# Minibinder mutations against a Nitrosomonadaceae phosphatase-like domain

The target is the beta-lactamase hydrolase-like protein phosphatase-like domain-containing protein from Nitrosomonadaceae.

Target sequence, possibly a single domain of the protein: MPMKPLTRLDANFSASPQIDAEDLPDIKAAGFRSVICNRPDSEDGGTHADHHLLEEAAKKLGLEFAYLPIVPGQINATNIASFKTIVANLPAPTVGYCRLGIRSKTLYERSR

Starting minibinder, 91 residues: GAERRARRVARLPERESDRFFRELARSVDPENPERIEEAYGLASAIRRLAEGLPRRVRRRFARQYDRFIEELYRRYQREIARRGGLSPAAA

Co-folded model of the target and the binder:
């Protein structure tokens, strides 16, 4: 599968729907240096790739990985601040993902 | 509030819960991410509450939820394409 459609928000951050381990080589090749997962592992019955699997695969490719799970409808000032701090400490450019990409996009837009 | 509403929907028969999810998806302004997140949160809460129900009912809510998510995604992706005038050449 070609790389999933990313929503570029600026030079430093893009949002994506769910990422699988098979996507990470293309993400690396596109010049991204880090990934942040905003989707809880237990979401929707846990049928998607667990963040631990993606973190392991990302490390093998030299991508830094962070996990900040955000429950749908639960974006608030506290987790926006956490997101800002985490992304500021990740090497840019970063791709953030959740199920649809919307949470990651909203978190970034609200954090800047 | 939203938790009370989610409990009520989780008790609805199939036709009514199906209508609820479809109307919820149509009510969302795809240009407003906060509204999308609110609708998603309510639908997610309903799905979580339904996990405690008999298997047939649980599976029904899971299917209705999945269709709701696909509709939200379709509307969101269409809005992104419309708003940006996106083409690969523009990126």

None of these binders has been made or assayed, so every structure and binding effect here is a prediction.

## Trial 1: I69F

With I69F, predicted binding is weaker than for the starting design. Ile69, in the binder's fourth helix, rests against the target's Arg99 and Leu100. The mutant cannot be placed reliably on the target, so its contacts are unknown, but a rigid aromatic ring may fit poorly in a space that suits the smaller isoleucine. The starting design is kept.

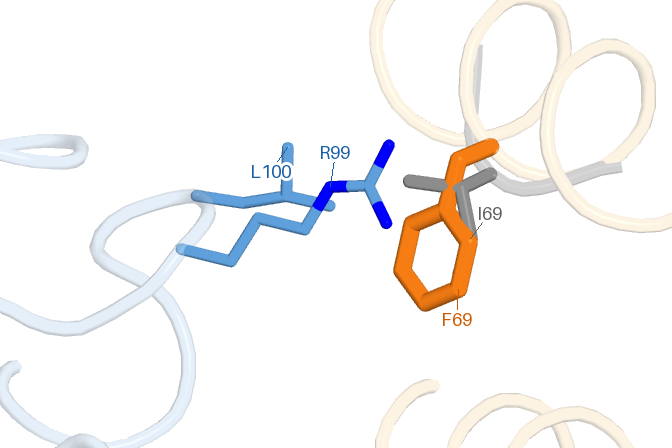
I69F beside target Arg99 and Leu100, with the old side chain in gray, the new one in orange and target residues in blue. The close-ups each come from a single predicted structure, whose polar contacts are dashed; the text counts only contacts that most of the models share.

## Trial 2: Y40N

Y40N is expected to reduce affinity greatly and is discarded. From the binder's third helix, Tyr40 hydrogen-bonds to the target's Glu43 and Arg103 and lies against its Pro72. No dependable model of the mutant complex emerges. Asparagine can also form hydrogen bonds, but it probably lacks the reach for these partners, and it has no ring to lay against the proline.

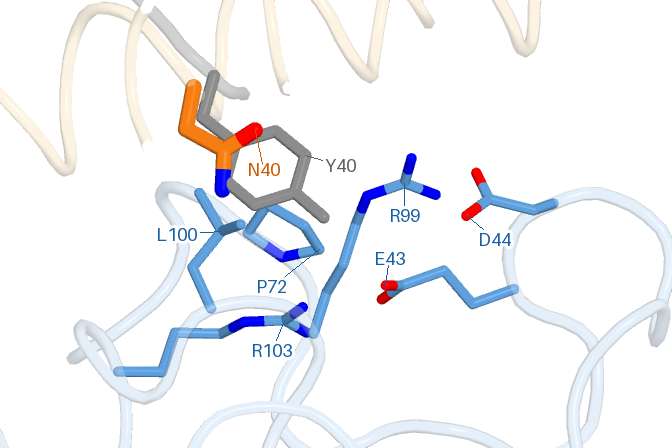
Y40N with target Glu43, Asp44, Pro72, Arg99, Leu100 and Arg103.

## Trial 3: Y65H

Predicted affinity rises sharply with Y65H, making this the best design so far. At this position in the binder's fourth helix, tyrosine and histidine both sit against the target's Asp44 and hydrogen-bond to it.

The differences lie elsewhere, because the binder shifts on the target. Binder Pro33 now meets target Ile102, binder Glu37 forms a salt bridge with target Arg103, and binder Tyr40 gains a hydrogen bond to target Asp44. In exchange, binder Glu34 loses its salt bridge with target Arg110, and Glu37 gives up its hydrogen bonds to the target backbone at Gly73 and Arg103. The smaller ring plausibly lets the helices settle into a better position while still holding Asp44.

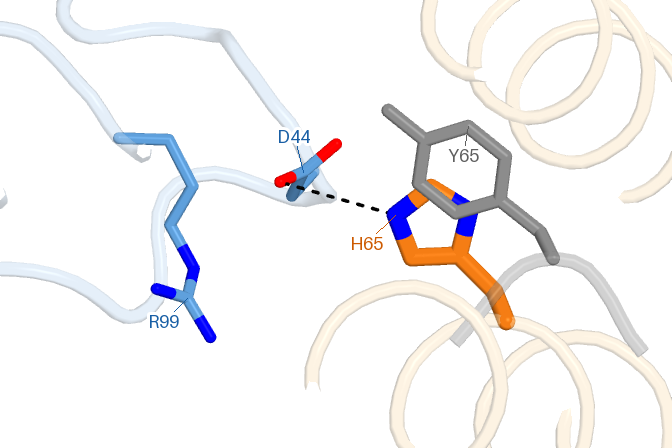
Y65H with target Asp44 and Arg99.

## Trial 4: Q77E

Adding Q77E to the Y65H design ranks much lower, so Gln77 stays. This residue in the binder's fourth helix only grazes the target's Pro5, and glutamate finds no lasting partner. So faint a contact does not explain so large an effect. The two side chains are nearly the same shape, which suggests that the neutral amide matters.

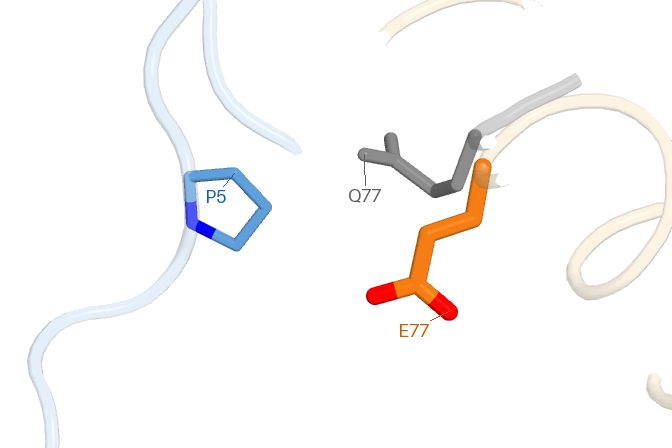
Q77E near target Pro5.

## Trial 5: Y73M

Predicted affinity falls with Y73M, and the mutation is dropped. Tyr73, in the binder's fourth helix, lies against the target's Pro17 and Leu100. Methionine keeps both contacts, but the salt bridge between binder Glu70 and target Arg99 disappears. The stiff ring may hold this stretch of the interface in position better than a flexible chain does.

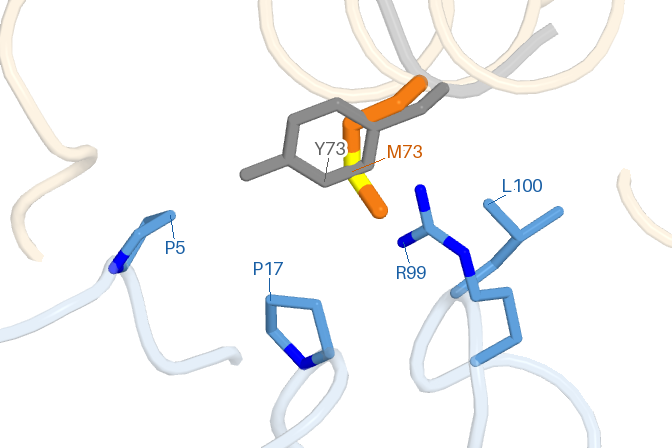
Y73M among target Pro5, Pro17, Arg99 and Leu100.

## Trial 6: S44T

S44T is expected to enhance affinity, and it joins Y65H in the best design so far. Ser44, in the binder's third helix, makes only glancing contact with the target's Asp44 and Pro72. Threonine touches target Val71 and Pro72 just as lightly. Its extra methyl group may suit that nonpolar pair, although the contacts are too faint to establish the reason.

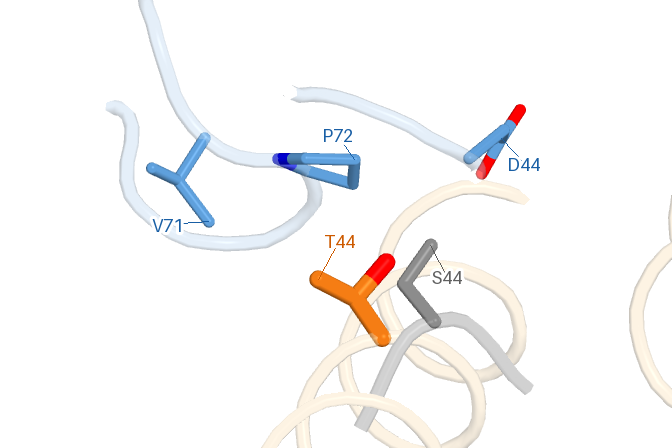
S44T with target Asp44, Val71 and Pro72.

## Trial 7: P88V

P88V leaves predicted affinity about where it is for Y65H/S44T, and it is not adopted. Pro88, in the binder's C-terminal tail, brushes the target's Arg8, while valine brushes the target's Leu6. Trading one marginal contact for another appears to matter little.

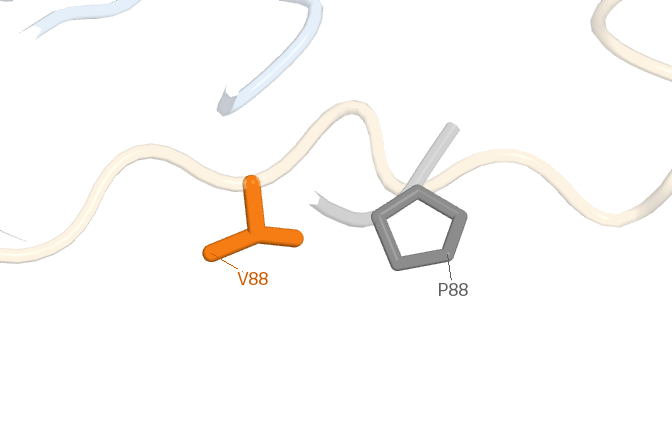
P88V, with the previous binder overlaid on the new pose and no target residue near enough to show.

## Trial 8: P33S

Predicted binding is much weaker with P33S, so the proline is retained. Pro33, in the binder's third helix, makes a nonpolar contact with the target's Ile102. Serine instead hydrogen-bonds to target Lys105. Binder Glu37 also regains its hydrogen bond to the backbone of target Arg103, while binder His65 loses its close fit against target Asp44.

The added hydrogen bonds apparently do not make up for the lost packing, perhaps because exposed polar groups bond almost as well to water. Proline's rigidity may also help to position the helix.

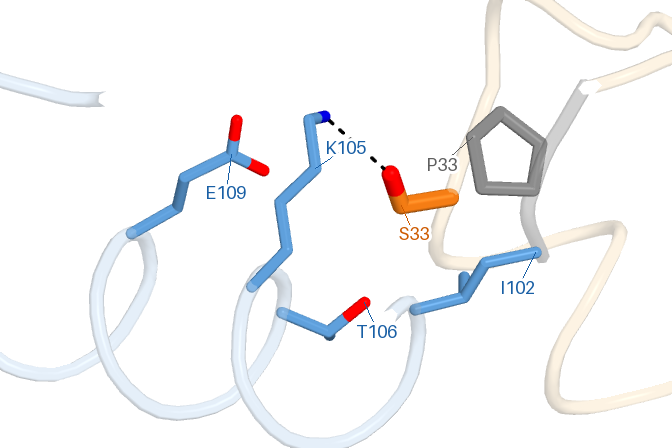
P33S with target Ile102, Lys105, Thr106 and Glu109.

## Trial 9: Q77S

Q77S ranks far lower than the best design so far and is set aside. The binder's Gln77 now lightly contacts the target's Pro5 and Leu100, whereas serine has no consistent contact. Binder Leu86 comes to rest against target Pro5 and Leu6, without rescuing the design.

Both glutamate and serine fare badly here, so added charge cannot be the whole explanation. Glutamine may support the fourth helix or its placement in a way that the target contacts do not reveal.

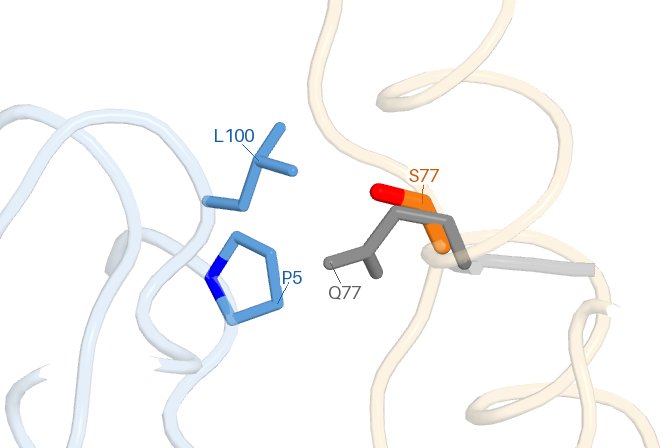
Q77S near target Pro5 and Leu100.

## Trial 10: I69K

Predicted affinity falls steeply with I69K, and Ile69 stays. In the best design so far, this binder residue lies against the target's Arg99. The mutant's position on the target is uncertain, but lysine would probably bring a positive charge close to that arginine. Together with I69F, this suggests a site suited to a compact, uncharged side chain.

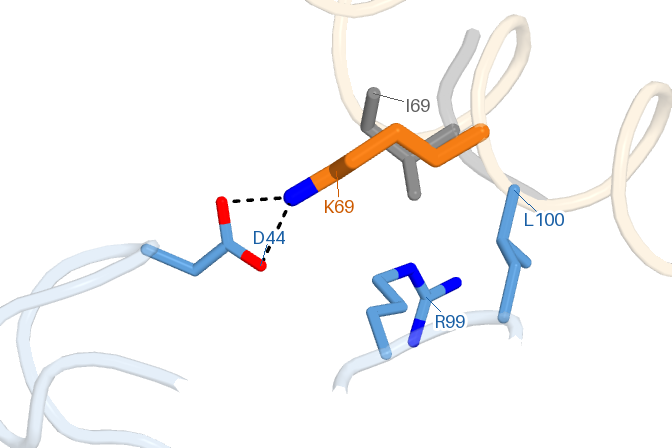
I69K with target Asp44, Arg99 and Leu100.

## Trial 11: L72V

L72V gives much lower predicted affinity and is not carried forward. At this position in the binder's fourth helix, leucine and valine both only skim the target's Leu100, so the contacts do not account for the result. Valine is shorter and less favorable in helices, and it may disturb the binder's own structure.

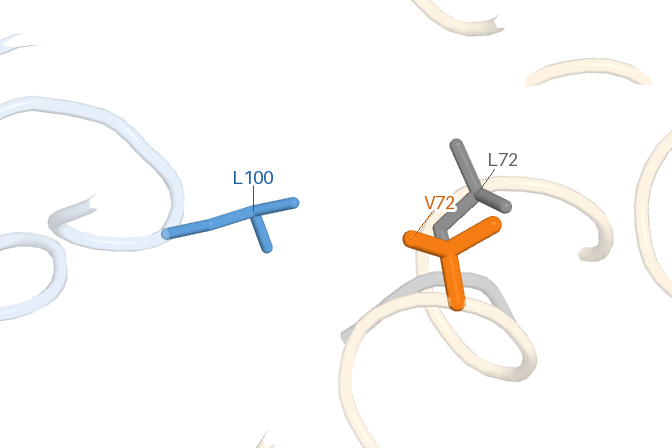
L72V beside target Leu100.

## Trial 12: S87H

With S87H, predicted binding is essentially unchanged, and the best design so far stands. Neither serine nor histidine engages the target consistently from this position in the binder's tail, which fits the lack of an effect.

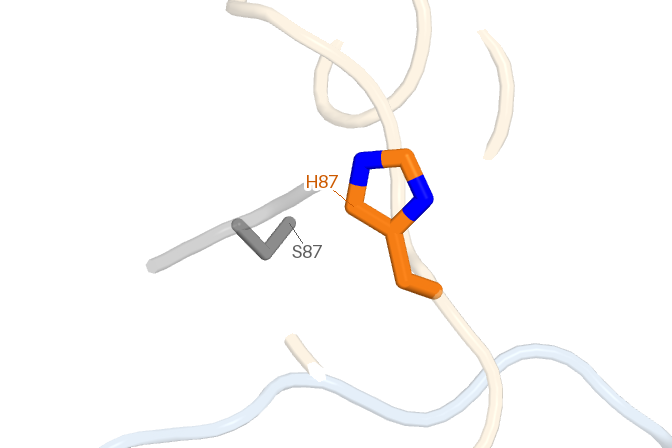
S87H, with the previous binder overlaid on the new pose and no target residue within drawing range.

## Trial 13: A89R

A89R ranks about level with the best design so far and is not kept. Ala89, also in the binder's tail, has no persistent partner on the target. Arginine finds none either, despite its length and charge, and probably remains in solvent.

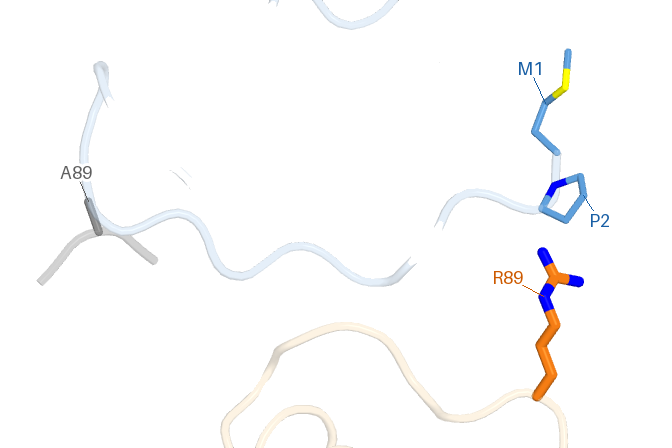
A89R with target Met1 and Pro2, the previous binder being overlaid on the new pose.

## Trial 14: A91V

Predicted affinity holds about steady with A91V, so alanine remains. Ala91, at the binder's C-terminus, grazes the target's Arg112, while valine settles against target Ala30, Gly31 and Pro93. This new nonpolar contact brings no clear benefit, possibly because pinning down a mobile chain end costs as much as the contact returns.

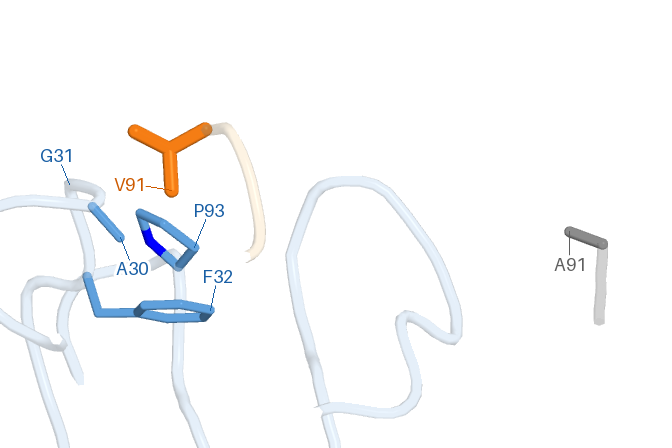
A91V with target Ala30, Gly31, Phe32 and Pro93, the previous binder being overlaid on the new pose.

## Trial 15: R47N

R47N is expected to reduce affinity and is left out. Arg47, in the binder's third helix, lies along the target's Asp44 and hydrogen-bonds to its backbone. Asparagine keeps no regular contact with the target, and binder Tyr40 also loses its packing against Asp44. The shorter, neutral side chain probably can neither reach this acidic loop nor complement its charge.

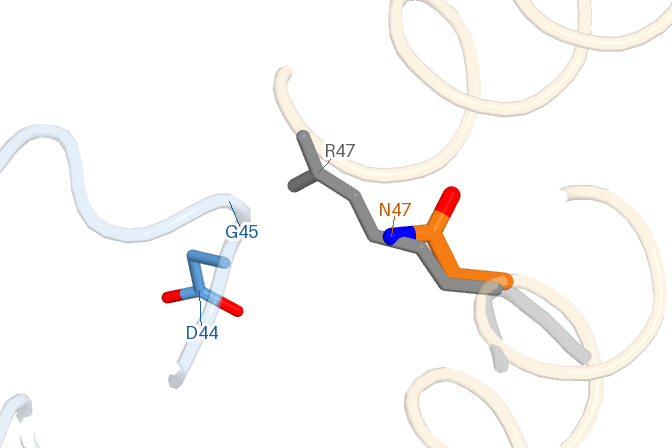
R47N with target Asp44 and Gly45.

## Trial 16: R47E

With R47E, predicted binding is far weaker, and Arg47 is retained. The mutation removes the binder arginine that holds the backbone of target Asp44, and the resulting complex is too uncertain to assign contacts. Glutamate is likely to be repelled by the target's Glu43 and Asp44, which would explain why reversing the charge costs more than removing it with asparagine.

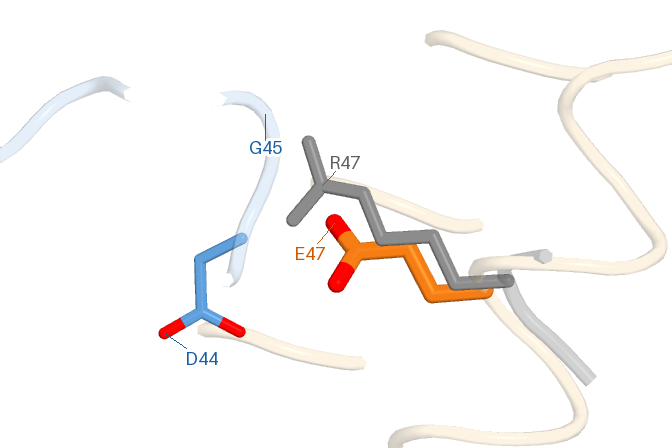
R47E with target Asp44 and Gly45.

## Final design: S44T/Y65H

The best design overall carries S44T/Y65H. It ranks much higher than the starting design, and its interface is predicted with confidence.

Final sequence: GAERRARRVARLPERESDRFFRELARSVDPENPERIEEAYGLATAIRRLAEGLPRRVRRRFARQHDRFIEELYRRYQREIARRGGLSPAAA

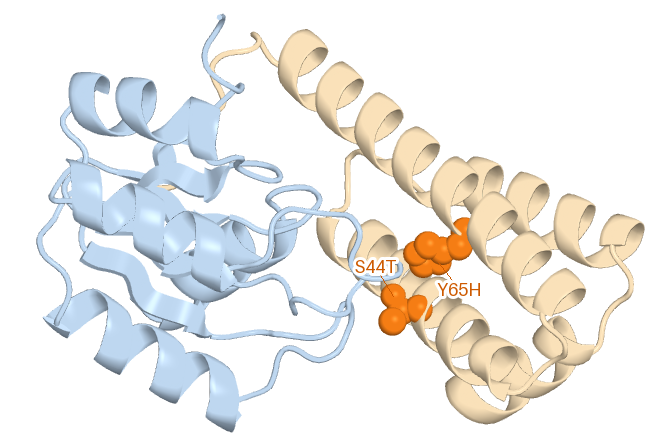
The whole final complex, with the target in pale blue, the binder in pale orange and the S44T/Y65H side chains as orange spheres.

## What this target wants from a binder

The predictions favor two helices that present polar groups to the target's acidic Glu43–Asp44 loop and nonpolar groups to its Leu100 and Ile102. At the acidic loop, the preferred binder residues are hydrogen-bond donors: a long aromatic Tyr40, a positive Arg47, and His65 in place of the bulkier tyrosine. Nearby, binder Thr44 is favored over serine beside target Val71 and Pro72.

On the nonpolar side, the binder's Pro33, Ile36 and Tyr76 gather around target Ile102, and its Glu37 lies against target Ile102 and Arg103, although only Pro33 is varied among these. Binder position 73 does better with tyrosine's ring than with methionine against target Pro17 and Leu100. Target Arg99 is met by the binder's compact Ile69 and a salt bridge from its Glu70.

The predictions argue against asparagine at binder positions 40 or 47, negative charge at 47, an aromatic ring or positive charge at 69, and trading Pro33's packing for a hydrogen bond. They also favor keeping Leu72 and Gln77, even though both contact the target only faintly. The mutations tried in the binder's tail, at 87, 88, 89 and 91, make little difference to predicted affinity.